Client: My target is the methylated-DNA--protein-cysteine methyltransferase from Dermatophagoides: MDCKMIRINLSTPICLLEITSCTNGLHTIKRIEQSFNQKIYHLNDTENIDNKSYPKSLIQAFNWFRQYFDNNYGQPDLDLYDLMKNNKLLCRKIQLTNFKRKTYLELLKNIQYGQCSSYSELSKMVINNNHSARAIGTVMKNNPLIIMIPCHRIIKKSGIIGKYAGEEDPMKRWLIEHEKTTTIKPRK

My starting design is a 67-residue minibinder: MTEEEKILLELIEHMLEYFEEKFEEVQEKAKNGDFKKAKKAYEELEEEMEEFLKIMKELRKLLKKKI

Structure prediction before any mutation:
Amino acid sequence: MDCKMIRINLSTPICLLEITSCTNGLHTIKRIEQSFNQKIYHLNDTENIDNKSYPKSLIQAFNWFRQYFDNNYGQPDLDLYDLMKNNKLLCRKIQLTNFKRKTYLELLKNIQYGQCSSYSELSKMVINNNHSARAIGTVMKNNPLIIMIPCHRIIKKSGIIGKYAGEEDPMKRWLIEHEKTTTIKPRK
Amino acid sequence: MTEEEKILLELIEHMLEYFEEKFEEVQEKAKNGDFKKAKKAYEELEEEMEEFLKIMKELRKLLKKKI
């Protein structure tokens, strides 16, 4: 059974994203530098997205990002934990090891919008000890759905804890601050 | 096999891949004369080997329960 993949490019306040999906779920969301001969969608392009025969998961991801980057919205509505738990977030062809899947599930469940934690704390959630912190780091680095799977919320405990210590990545720092500033004013 | 055992085995596999990559990094940095970076890579390798032994101990505990 072959995946017929659809790919769009989405402009956001902090980067250009490439979103790839099929009818069975999302494949990747990654940061790209340039769009080569592909249309760039903007967060206000709901009409263009809704008028295309795109996979449901692609439309859901687009709407998720529209909510996420809306400074007056806060946490997006889609229940990502439930979708991943029920194998409905990622296409089944995106094979996750049990360790990687458990890591993303614990992340989505326990480290909410506007919160941060450490690699060691996430290790404890996944295997009941802190001895997998470096392997957790590799799982964070290889995140197939950046921002939606919120690996940016995991920071080094021994490093610059708390402040605006988005490690080496300005995008990570921006995401952490964005979530903190929009948590106080939840959309209702 | 239980999900916990599968997770620990997969973790061990990830750690072995890291050892291989990090050891290659040590060799490459040393070959190029970047001994400060080679030493750092080696220390990171040693630290993770210590964590690996602790993970192996956890798996051993789980396997003992089956006997």

Where do they meet?

Consultant: The binder's first helix lies against target Thr97, Asn98, Phe99, Lys102, Ile127 and Ser132. Its second helix covers target His131, and both reach Arg134. Every residue we discuss numbered 97 or above is the target's. All structures and binding changes here are computed predictions, not observations. Each round mutates the reference, meaning the best design so far.

Client: Binder Glu10 touches Thr97 and hydrogen-bonds to Asn98 and the backbone of Asn98 and Phe99. Is Glu10Met an improvement?

Consultant: No, it's predicted to be a large step backward, and the binder has no reliable placement. Methionine probably cannot replace the carboxylate's hydrogen bonds.

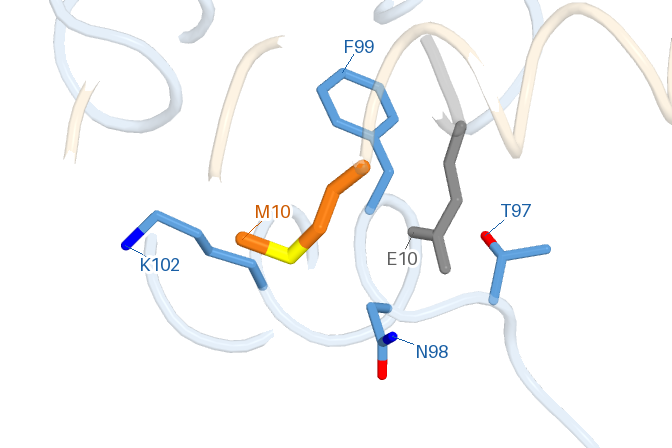
Glu10Met near target Thr97, Asn98, Phe99 and Lys102, with the old side chain gray, the new one orange and target residues blue. Dashes in these pictures mark polar contacts in a single prediction; the description keeps to bonds found in a majority of the models.

Client: Lys54, on the second helix, rests against His131. Tell me plainly whether Lys54Tyr helps or harms binding.

Consultant: It helps in the prediction, and becomes the reference. Tyrosine keeps the His131 contact, while binder Lys6 gains one with Asn98. An aromatic ring may suit the histidine better than a flexible, charged chain.

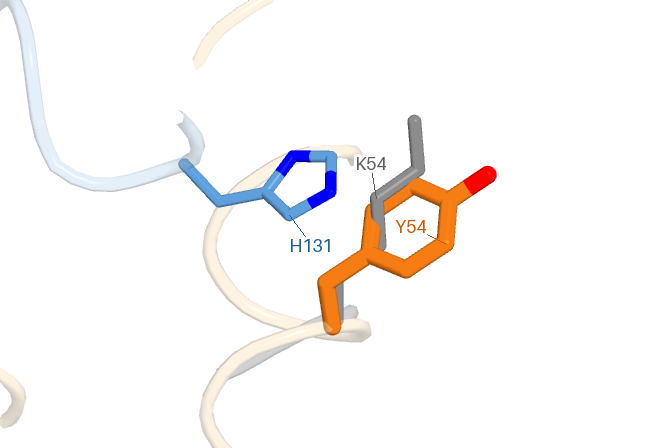
Lys54Tyr beside target His131.

Client: Glu58, on the same helix, only grazes Asn129. Would ordering Glu58His give me a better binder?

Consultant: No, an equivalent one is expected, so Glu58 stays. Histidine hydrogen-bonds to Asn129, but at the interface's edge that may merely replace a bond to water.

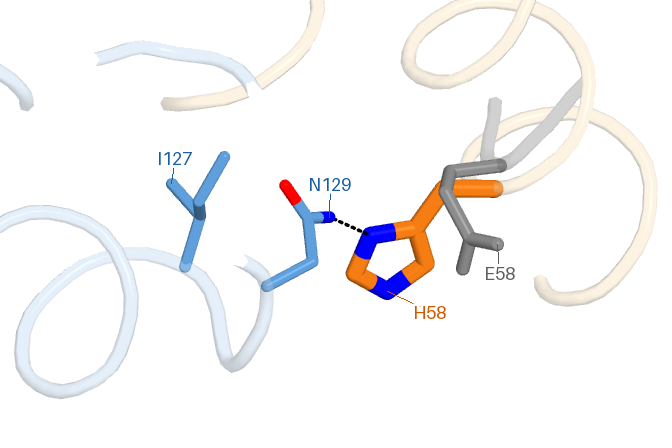
Glu58His with target Ile127 and Asn129.

Client: Leu11, on the first helix, sits against Phe99 and Ser132. Is Leu11Ala predicted to strengthen or weaken binding?

Consultant: It's predicted to weaken it greatly. Alanine still touches Phe99 but loses Ser132, probably leaving a gap in the packing. A new salt bridge from binder Glu47 to Arg134 doesn't compensate.

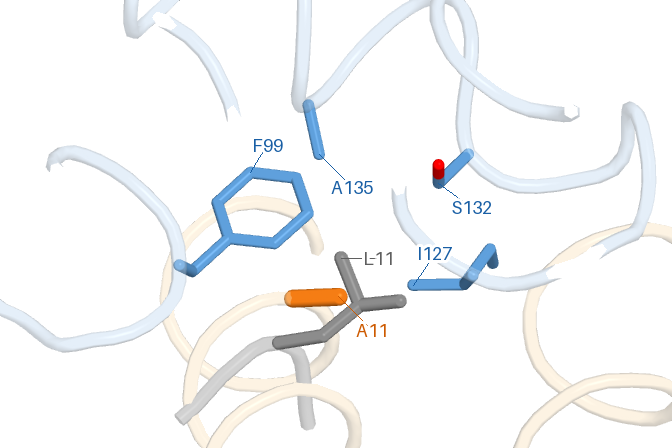
Leu11Ala among target Phe99, Ile127, Ser132 and Ala135.

Client: Nearby Ile7 nestles against Asn98, Phe99 and Lys102. Does Ile7Gln improve on the reference?

Consultant: No, the modelled result is far worse, with no dependable bound arrangement. The surface around Phe99 likely needs a hydrophobic partner, and a polar amide is costly to bury there.

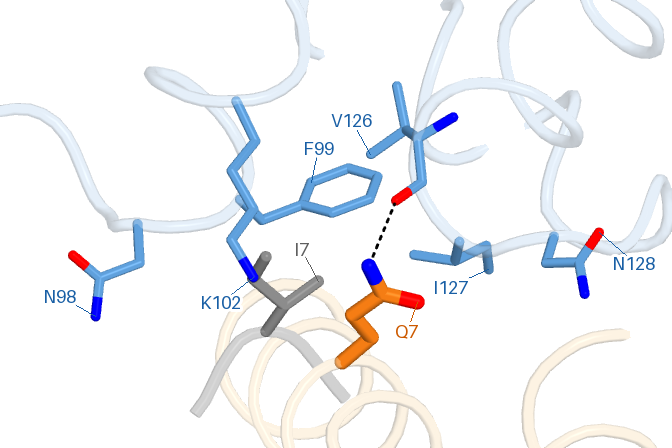
Ile7Gln with target residues including Asn98, Phe99 and Lys102.

Client: Back to Glu10 and its hydrogen bonds to Asn98 and Phe99. Does Glu10Tyr help or harm?

Consultant: It harms predicted binding severely, and the binder's position becomes uncertain. Tyrosine can hydrogen-bond, but its bulky, neutral ring is probably a poor substitute for a carboxylate.

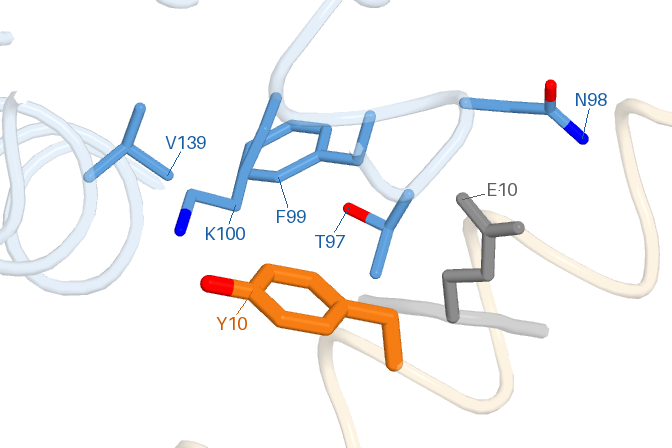
Glu10Tyr near target Thr97, Asn98, Phe99, Lys100 and Val139.

Client: For that same glutamate, would ordering Glu10Asp get me a better binder?

Consultant: Yes, a better one is predicted, and it becomes the reference. Aspartate keeps the Thr97 contact and the bonds to Asn98, losing the one to Phe99's backbone. Elsewhere, binder Leu11 reaches Ile127 and His14 hydrogen-bonds to Thr97. The shorter acid may let the helix settle more snugly while staying anchored.

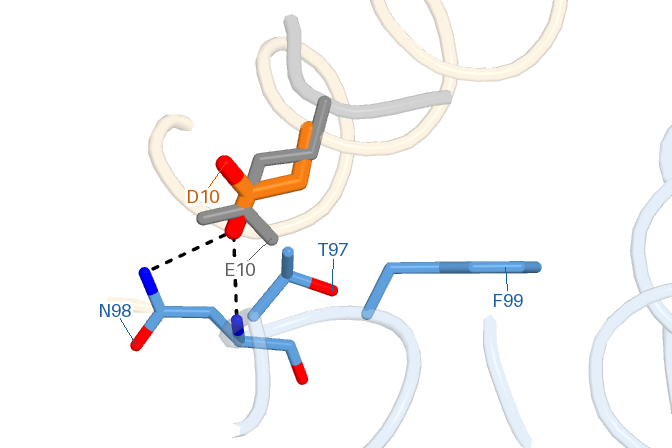
Glu10Asp beside target Thr97, Asn98 and Phe99.

Client: Glu51, on the second helix, touches His131 and hydrogen-bonds to it. Should Glu51Asn strengthen or weaken binding?

Consultant: It's predicted to strengthen it, so we carry it forward. Asparagine keeps both interactions, while Leu11 loses Ile127, so the contacts don't explain the gain. Perhaps a shorter, neutral side chain is easier to hold in place and strip of water.

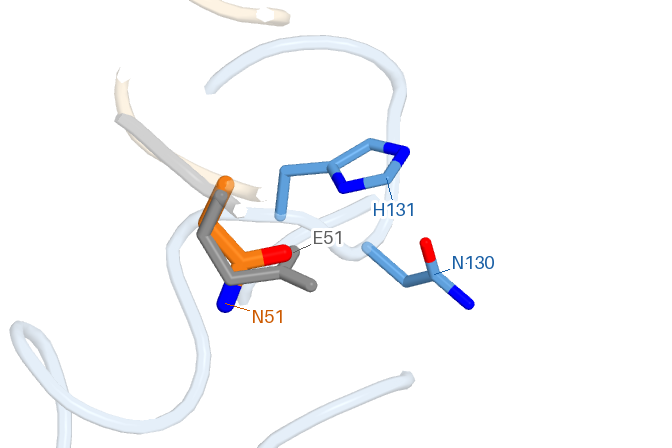
Glu51Asn with target Asn130 and His131.

Client: Leu11 still contacts Phe99 and Ser132. Is Leu11Ala an improvement on this newer reference?

Consultant: No, it's again a large predicted setback. Alanine retains only Phe99, and His14 loses its bond to Thr97, although binder Ile55 gains Ile127. Leucine's bulk seems necessary in both backgrounds.

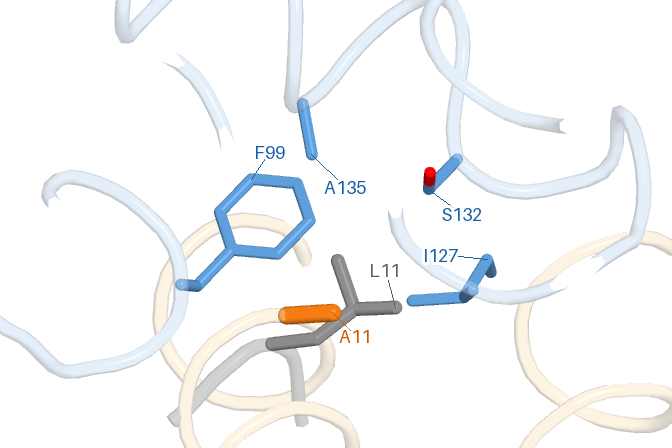
Leu11Ala with target Phe99, Ile127, Ser132 and Ala135.

Client: Glu58 remains just within reach of Asn129. Plainly, does Glu58Thr help or harm?

Consultant: Neither, really, by the prediction, so the reference stands. Threonine also just brushes Asn129, probably too lightly to matter. Leu11 regains Ile127 without evident benefit.

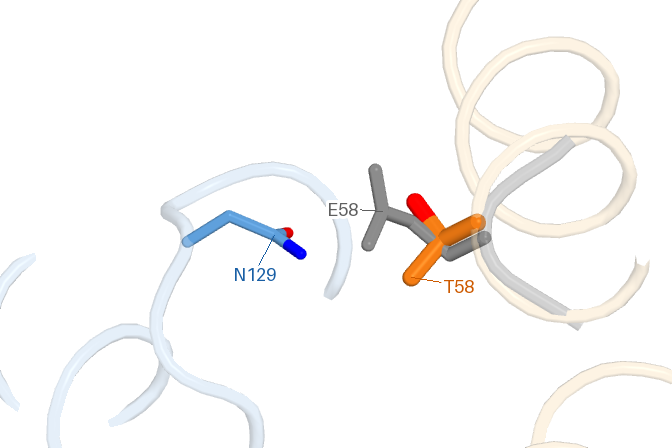
Glu58Thr beside target Asn129.

Client: Would ordering Glu58Tyr, at that same light contact, give me a better binder?

Consultant: No, the computed result is equivalent, and we keep glutamate. The ring skims Ile127, Asn128 and Asn129, apparently without burying enough surface to count.

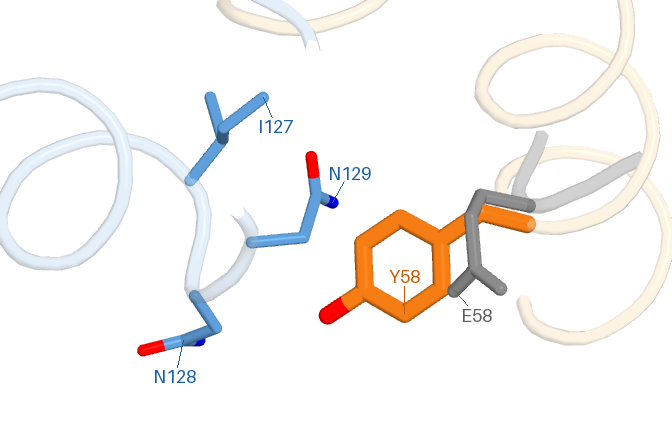
Glu58Tyr near target Ile127, Asn128 and Asn129.

Client: Asn51 lies against His131 and hydrogen-bonds to it. Is Asn51Tyr predicted to strengthen or weaken binding?

Consultant: It's predicted to weaken it sharply. Tyrosine touches His131 and Ser132, but its hydrogen bonds go to Asn129 and Ser132, and the binder shifts. Binder His14 gains Lys100 and Val139, and Glu21 forms a salt bridge with Lys141. Meanwhile Leu8 loses Ile127, Leu11 loses Ser132, and Tyr54 loses a contact it has picked up with Asn129. The large ring seems to force a poorer overall fit despite the new contacts.

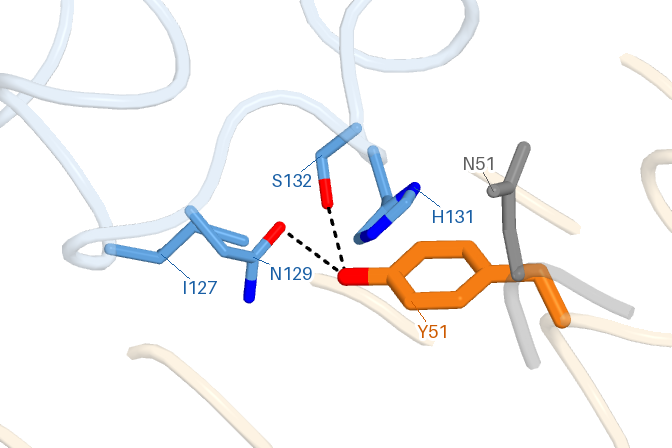
Asn51Tyr among target Ile127, Asn129, His131 and Ser132.

Client: Is Asn51Arg, replacing the same His131 partner, an improvement?

Consultant: No, it's a predicted step backward. Arginine touches His131 without the hydrogen bond. That loss may be the cost, along with putting positive charge near target Arg134.

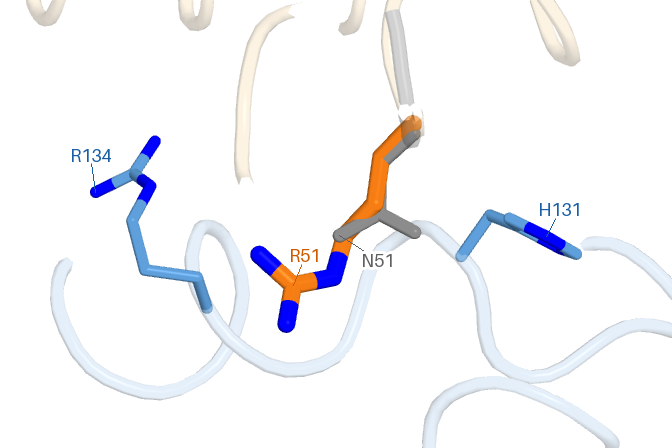
Asn51Arg with target His131 and Arg134.

Client: Tyr54 now leans on Asn129 and His131. Does Tyr54Asp help or harm?

Consultant: It harms modelled binding. Aspartate touches His131 and adds a hydrogen bond to it, but loses Asn129. The ring's broad surface appears to be worth more than that bond.

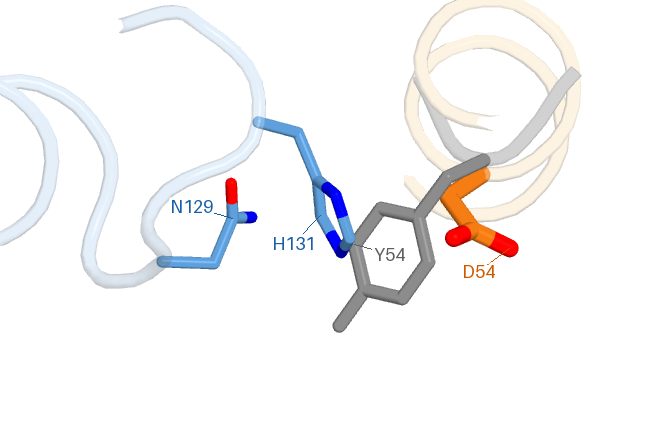
Tyr54Asp beside target Asn129 and His131.

Client: His14, on the first helix, touches Phe99 and hydrogen-bonds to Thr97. Would ordering His14Leu give me a better binder?

Consultant: Yes, a better one is expected, and it becomes the reference. Leucine gives up the hydrogen bond, keeps Phe99 and adds Ala135 and Thr138. It likely fits this largely nonpolar patch better, extending the hydrophobic stripe of Ile7 and Leu11 by one helical turn.

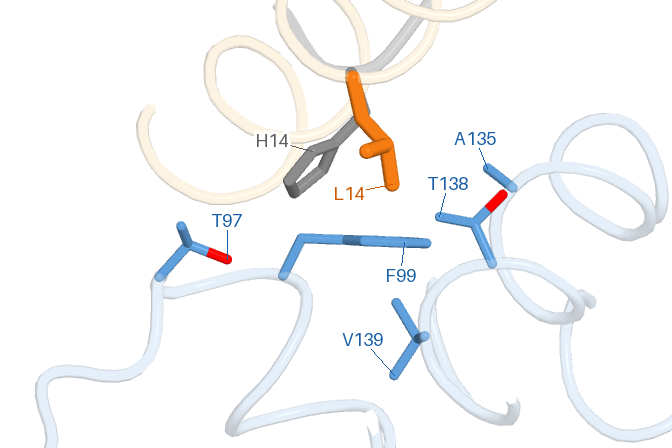
His14Leu among target Thr97, Phe99, Ala135, Thr138 and Val139.

Client: Ile55, on the second helix, contacts His131. Should Ile55Trp strengthen or weaken binding?

Consultant: It's predicted to weaken it. Tryptophan touches Ile127, Asn129 and His131 and hydrogen-bonds to His131's backbone, while Tyr54 gains a bond to Asn129. Those contacts don't account for the loss, though crowding is possible.

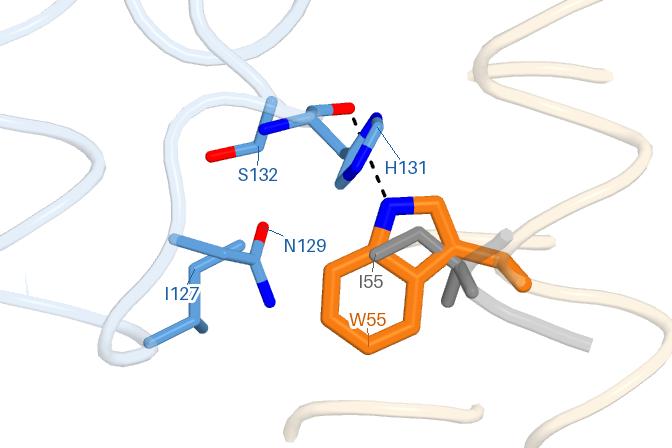
Ile55Trp with target Ile127, Asn129, His131 and Ser132.

Client: Lys6, on the first helix, rests on Asn98. Is Lys6Arg an improvement?

Consultant: No, it's predicted to be on par, so lysine stays. Arginine makes the same contact, suggesting that either long, positive side chain serves.

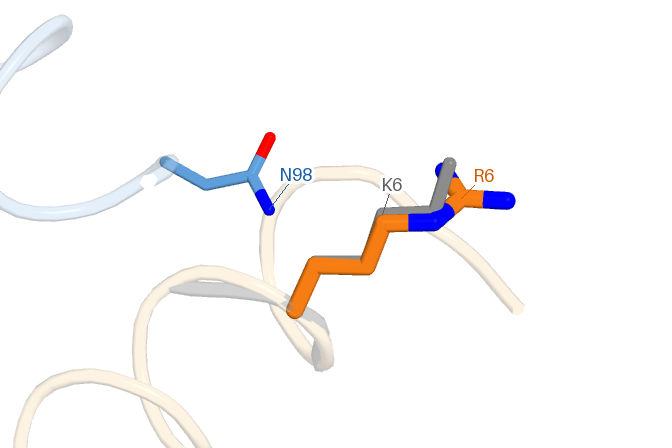
Lys6Arg beside target Asn98.

Client: Which design comes out best overall?

Consultant: The one carrying Glu10Asp, His14Leu, Glu51Asn and Lys54Tyr: MTEEEKILLDLIELMLEYFEEKFEEVQEKAKNGDFKKAKKAYEELEEEMENFLYIMKELRKLLKKKI

Its predicted binding is far better than the starting design's, and its interface is modelled with confidence.

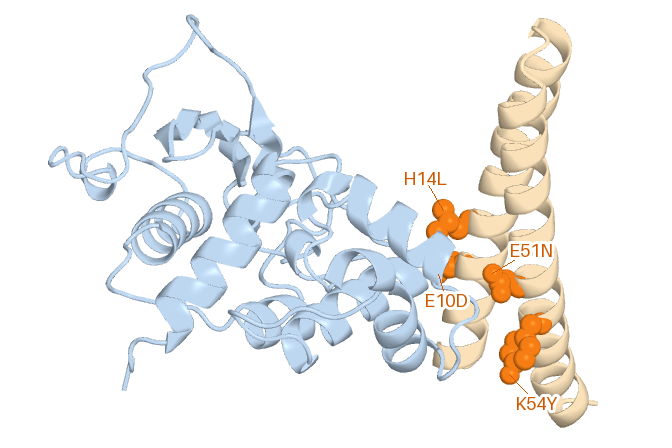
The final complex, with the target pale blue, the binder pale orange and side chains that differ from the start as orange spheres.

Client: So what does this target want from a binder?

Consultant: On the first helix, the predictions favor hydrophobic side chains around target Phe99, supplied by Ile7, Leu11 and Leu14. Beside them, position 10 needs an acid that hydrogen-bonds to Asn98, preferably aspartate.

On the second helix, they favor surrounding target His131 with a compact hydrogen-bonding residue at 51, an aromatic ring at 54 and a moderately sized hydrophobic residue at 55. Binder Leu8 against Ile127, Tyr18 against Arg134 and Glu48's salt bridge to Arg134 are also part of the interface, though no round tests them. Position 58 tolerates every mutation tried, and position 6 accepts lysine or arginine.

The predictions argue against removing the acid at 10, making 7 polar, shrinking 11, trading the ring at 54 for a small acid, or putting large side chains at 51 or 55. Extra contacts alone are a poor guide here, especially when they displace the existing fit.